# Side-chain changes in a minibinder against a blue copper protein

A histidine set in a proline-rich stretch was the most distinctive residue of the site on the target, a bacterial blue (type 1) copper domain-containing protein. The binder was a helical minibinder of 94 residues.

Target sequence: MRFALLTTVVAFGALACGGNKGDQNQTQTQAAPPAPPAGTAPATPTGPVTEVKMTGNGSTKAGFEPNSITIAPGATVRFVNVAGGPHNITFWPDSIPAGGAAALNAGMKNTMDNLSGPFLTNPNDTYDVSFANAPKGTYKGYCTPHLPLGMKITIKVQ

Starting binder sequence: DKEAEFEALYAEFKRRTRKELAKRVPPEKRAKFDHLLELFMNSLAPVFLPAFDRGLLEGMDIDKFFRGDVPPKLEELRRIFRLMMRRMMEEALA

Structure prediction before any mutation:
Amino acid sequence: MRFALLTTVVAFGALACGGNKGDQNQTQTQAAPPAPPAGTAPATPTGPVTEVKMTGNGSTKAGFEPNSITIAPGATVRFVNVAGGPHNITFWPDSIPAGGAAALNAGMKNTMDNLSGPFLTNPNDTYDVSFANAPKGTYKGYCTPHLPLGMKITIKVQ
Amino acid sequence: DKEAEFEALYAEFKRRTRKELAKRVPPEKRAKFDHLLELFMNSLAPVFLPAFDRGLLEGMDIDKFFRGDVPPKLEELRRIFRLMMRRMMEEALA
Repeated sequence: MRFALLTTVVAFGALACGGNKGDQNQTQTQAAPPAPPAGTAPATPTGPVTEVKMTGNGSTKAGFEPNSITIAPGATVRFVNVAGGPHNITFWPDSIPAGGAAALNAGMKNTMDNLSGPFLTNPNDTYDVSFANAPKGTYKGYCTPHLPLGMKITIKVQ
Repeated sequence: DKEAEFEALYAEFKRRTRKELAKRVPPEKRAKFDHLLELFMNSLAPVFLPAFDRGLLEGMDIDKFFRGDVPPKLEELRRIFRLMMRRMMEEALA
């Protein structure tokens, strides 16, 4: 976000190409120890996996299917991009149990913002959210671009 | 007809976004970029529609929106837009 250096002409370019496709300038920080050294660990949980489809028509309809599920502690929810994308899963921090944000931060990889999963753009792309160590309770989430269409999900851990 | 007004406003916004971002896209990736831009921008229309319905987009200058010169009520909308365009471009150029 330090690249909100936009002026008139390039403001938009920096807007869209944040990340610095040409991470050129001597970055202010030469040593940036980003937390994740390699986010491609294949450590897929061996516990139960519940699938949730992310569907829609790309314009007026979008939804999680099912949009209400109950899972056991430690389960994984696998979101599957079916149609009408791009889709993601974002959790409301104020609508999850105490301690749930820490568990979700540990169980969500490659987030693009606090408790916001990456956008899935291709059919059958998946995104796993681990509920390992997640406290029992209700976790409410939504798809960021499709919240106005009612694309919400309730996940009960019990 | 408010639906037609929104559609026209959003179509121009998409056209301007495409024009700006295409400058950074090499020729061999243009087809992928065009596809992803349509996908991402169409998915953003419902995010913009409530602001349009509440009149918050009246008189909005697209260049000012791109620069971040937006009223406080539009800051979250612009943040979402910027984030999605960044992710779209990362995918298009990958």

All structures and effects reported here came from prediction, not measurement, and real binding may differ. Each trial made one change to the best design so far, called the template, and was compared with it.

## Helices 2 and 4 against the target loops

According to the prediction, the R79Q variant bound the target far worse than the template. R79, on binder helix 4, had formed a salt bridge with target D113, and with glutamine there the binder could not be placed reliably. A neutral amide cannot pair charges with aspartate, so the bridge probably helped to anchor the complex. R79 was retained.

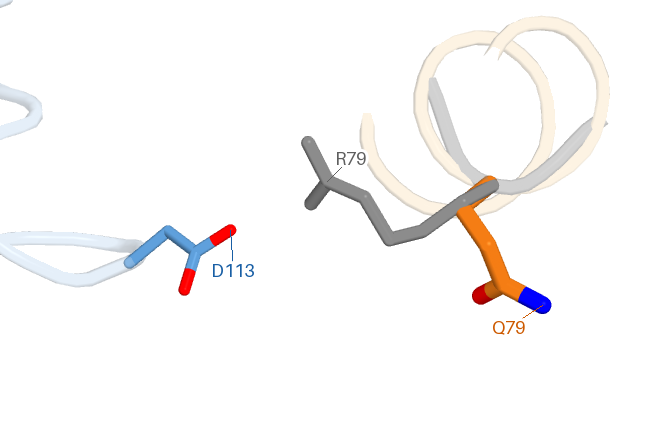
R79Q near target D113, with the variant laid onto the template's pose and the old side chain in gray, the new one in orange and the target residue in blue. Each close-up shows one of several predicted models, with close polar atoms joined by dashes; some don't hold up in repeat predictions, and the text doesn't count them.

V47Q, on helix 2, was predicted to strengthen binding greatly. Valine had rested against target P145, whereas glutamine hydrogen-bonded to the backbone of target T144 and P145 and lay against P148. As the binder repositioned, its E91 gained a hydrogen bond to target T121 and its I80 left target T144. The longer, polar side chain probably satisfied backbone groups that valine could not. This variant became the template.

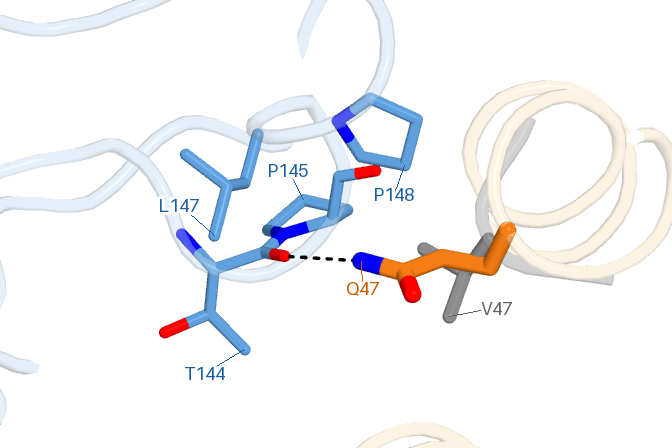
V47Q with target T144, P145, L147 and P148.

For predicted binding, R87Q on helix 4 was beneficial. Arginine had lain against target M112 and F119; glutamine contacted P118 and F119 and hydrogen-bonded to the F119 backbone, which its shorter reach may have suited. In the adjusted pose, binder I80 returned to target T144, binder L83 met target D113, and binder R86 bonded to the backbone of target M112. The losses included the bond from binder Q47 to target P145. The change was carried forward.

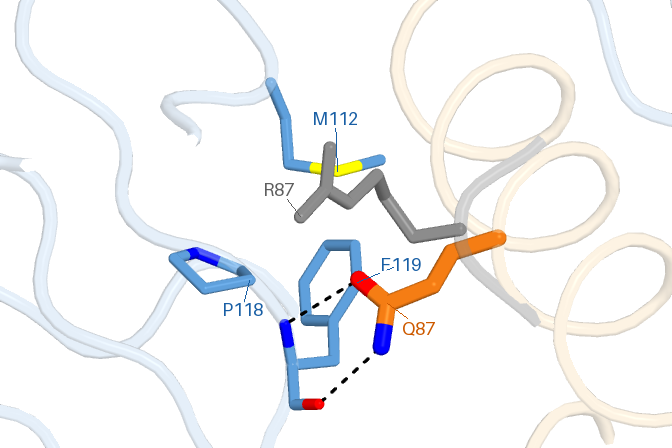
R87Q with target M112, P118 and F119.

## The periphery and the target's N-terminal segment

The next trial examined R16W on helix 1, and the prediction was no appreciable effect on binding. Neither residue held a lasting contact with the target, so the large ring apparently had nothing to cover. Binder R67 moved against the like-charged target R2 without evident net cost. R16 was kept.

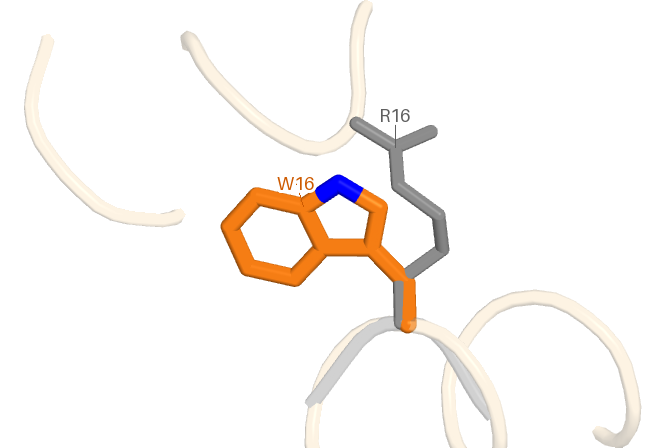
R16W, with the template laid onto the new pose and no target residue close enough to draw.

In the prediction, the K64R variant bound much as the template did. The change preserved a positive charge at a helix 3 position where neither side chain engaged the target consistently. It was not adopted.

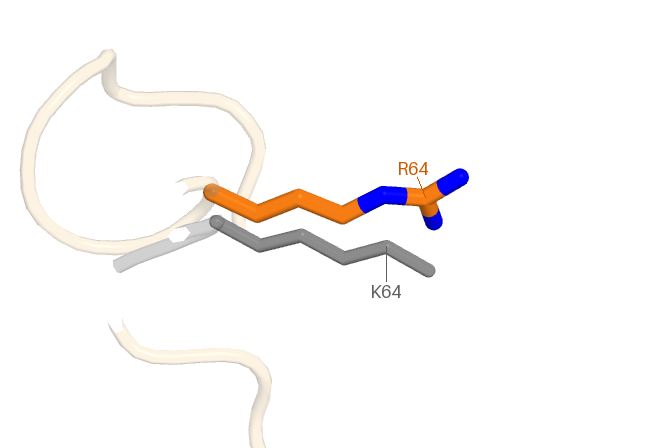
K64R, with the template laid onto the new pose and no target residue within drawing range.

R82F, on helix 4, left computed binding essentially unchanged. Arginine had only grazed target F12, and phenylalanine settled against target L5. An aromatic ring is a reasonable partner for leucine, but this contact with the N-terminal segment seemed to add little, and R82 stayed.

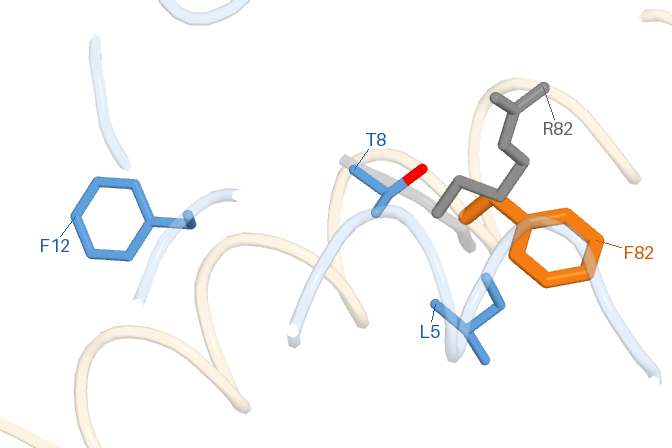
R82F with target L5, T8 and F12.

For modelled binding, R78H was neutral. Although adjacent to binder R79 on helix 4, position 78 made no persistent target contact as arginine or histidine. Binder R86 lost its hydrogen bond to the backbone of target M112, suggesting that this bond was dispensable. The template was unchanged.

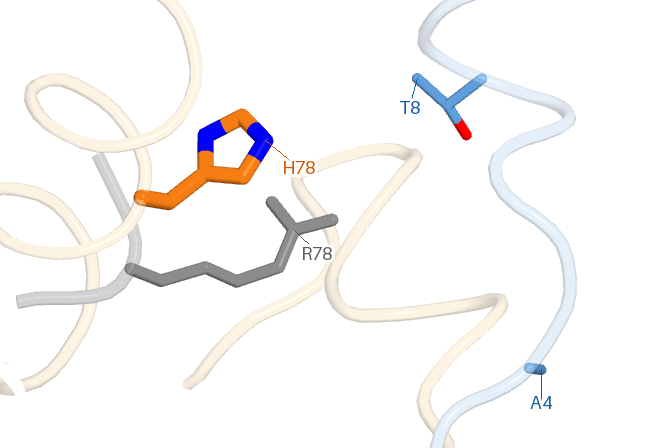
R78H with target A4 and T8.

D63Q was tested on helix 3, and the predicted result was similar binding. Neither the acid nor the amide had a regular partner on the target, which may explain why removing the negative charge mattered so little. D63 was retained.

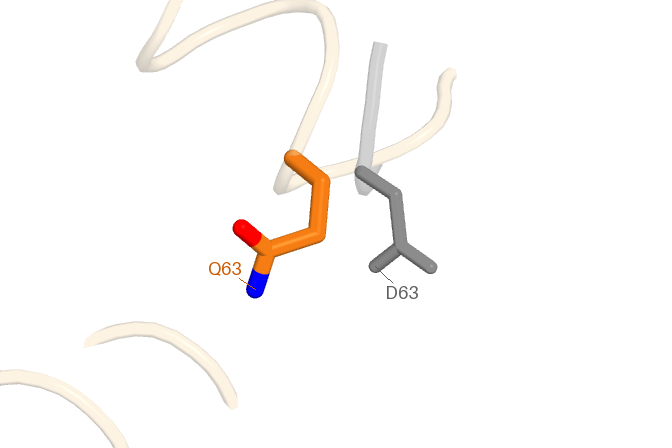
D63Q, with the template laid onto the new pose and no target residue near enough to show.

According to the prediction, the R78Q variant bound about as well as the template. Glutamine, like arginine and histidine, formed no stable target contact from this helix 4 position, so charge and shape both appeared unimportant there. The change was set aside.

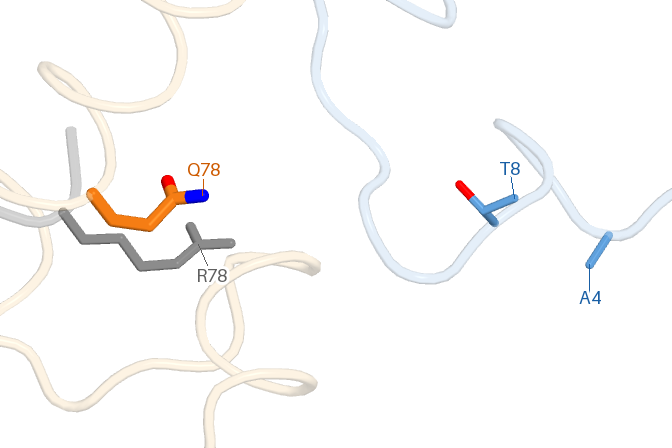
R78Q with target A4 and T8.

## The proline-rich patch and neighboring loops

P50Y, on helix 2, was predicted to strengthen binding. Proline had only brushed target P148, whereas tyrosine packed against it. Binder S43 also gained hydrogen bonds to target H146 and the backbone of target P86, while binder L39 left target G85 and T121, and binder F40 left T121. Aromatic rings pack well against proline, and removing a proline can also relax a helix, so either effect may have contributed. This variant became the template.

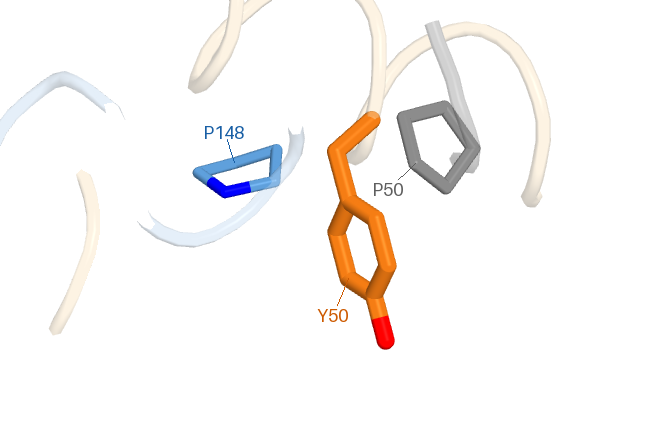
P50Y with target P148.

For computed binding, L83I on helix 4 was neutral. Leucine had leaned on target D113, and its branched isomer met target F119 instead. Additional packing elsewhere, including binder F40 against target T121, brought no net gain. The position seemed to accept either aliphatic shape, and L83 was kept.

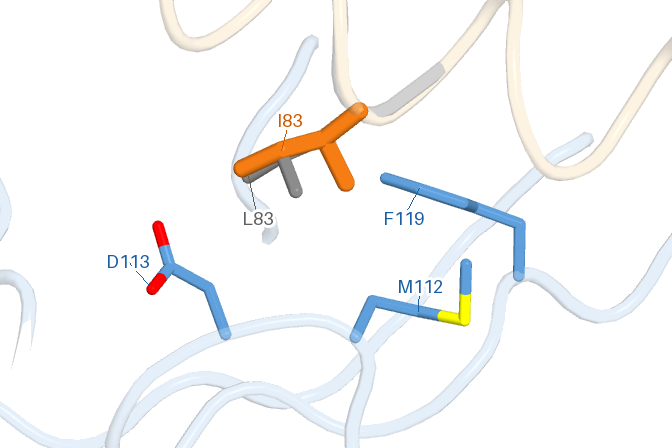
L83I with target M112, D113 and F119, the template being laid onto the new pose.

The next trial examined Q47Y on helix 2, and the prediction was reduced binding. Tyrosine preserved the packing against target P145 and P148 but lost the hydrogen bond to the T144 backbone. A new contact between binder L44 and target P145 did not compensate. Since valine also lacked that bond, glutamine's advantage probably came from a well-placed amide more than from bulk. Q47 was retained.

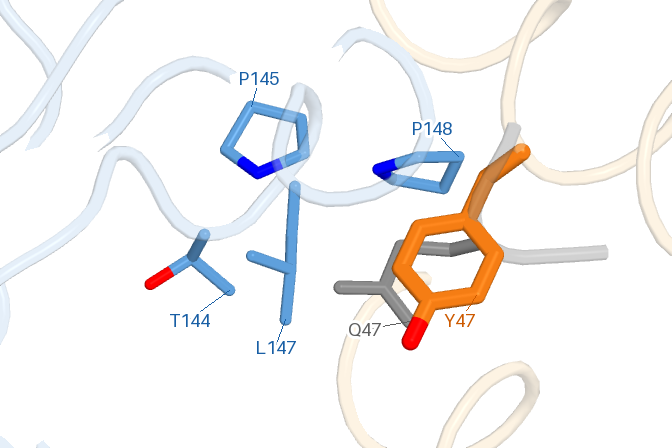
Q47Y with target T144, P145, L147 and P148.

## Positions along helices 1 and 4

In the prediction, the L9F variant bound comparably to the template. Neither hydrophobic residue maintained contact with the target from this helix 1 position, so the added bulk presumably had little bearing on the interface. L9 stayed.

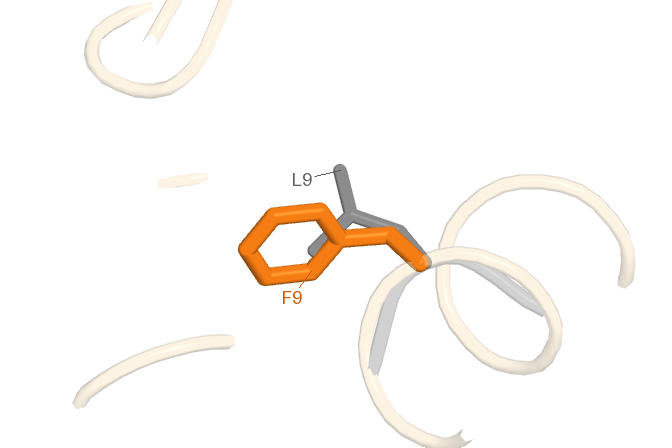
L9F, with the template laid onto the new pose and no target residue close enough to draw.

F81Y, on helix 4, left modelled binding largely unchanged. F81 had touched target F12 in the starting design but no longer did so consistently in the template. Tyrosine's added hydroxyl found no lasting target partner either, and the change was not adopted.

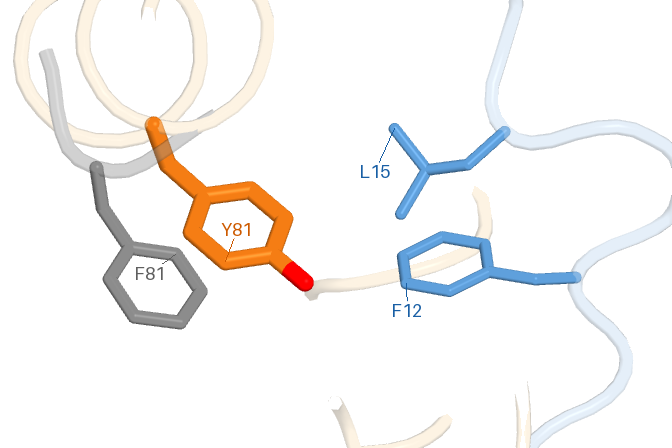
F81Y with target F12 and L15.

For predicted binding, M84I on helix 4 was detrimental. Methionine had spanned target F119 and P145, whereas isoleucine reached only F119. Binder S43 also lost its hydrogen bonds to target P86 and H146, although binder F40 and Q87 gained packing against target T121 and P118, respectively. The long, flexible methionine probably bridged these loops in a way that the shorter, branched isoleucine could not. M84 was retained.

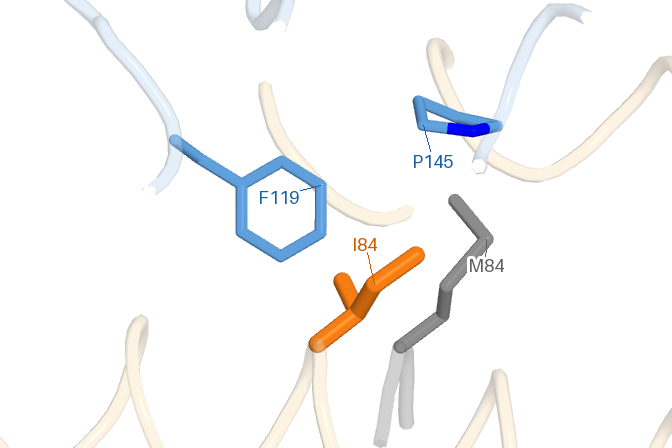
M84I with target F119 and P145.

E20V was tested on helix 1, and the predicted result was little difference in binding. Glutamate had lacked a regular partner, while valine lay against target F12. As with R82F, hydrophobic contact with the N-terminal segment appeared to be worth little, and E20 was kept.

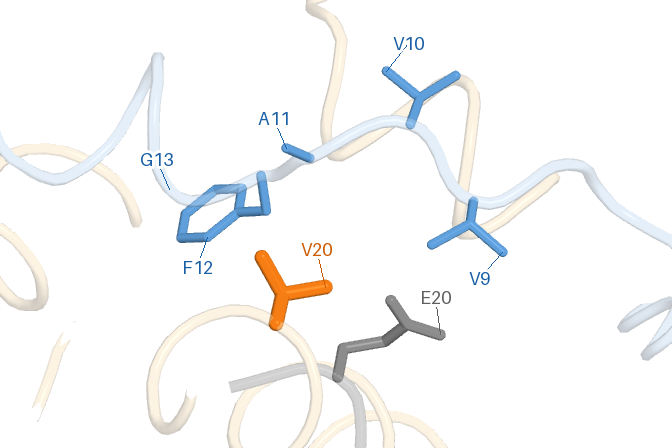
E20V with target V9, V10, A11, F12 and G13.

## The interface as a whole

The best design carried V47Q, R87Q and P50Y. It was predicted to bind far better than the starting design, and its interface was modelled with confidence.

Final binder sequence: DKEAEFEALYAEFKRRTRKELAKRVPPEKRAKFDHLLELFMNSLAPQFLYAFDRGLLEGMDIDKFFRGDVPPKLEELRRIFRLMMRQMMEEALA

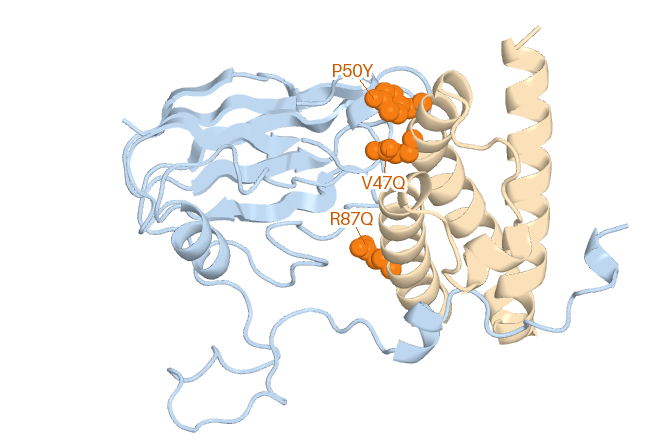
The final complex, with the target in pale blue, the binder in pale orange and the side chains introduced by V47Q, P50Y and R87Q as orange spheres.

The predictions favored an interface carried by binder helices 2 and 4. On helix 2, they preferred glutamine at 47 to bond with the backbone of target T144, and tyrosine at 50 to cover target P148. On helix 4, they preferred a positively charged arginine at 79 opposite target D113, a flexible methionine at 84 spanning target F119 and P145, and glutamine at 87 for the backbone of target F119. Binder S43 and E91 added hydrogen bonds, and L39, F40, P46 and I80 added packing, although none of these was varied.

The predictions argued against neutralizing position 79 with glutamine, placing valine or tyrosine at 47, or shortening 84 to isoleucine. Changes away from the interface, and added hydrophobic contact with the target's N-terminal segment, offered no expected gain in binding.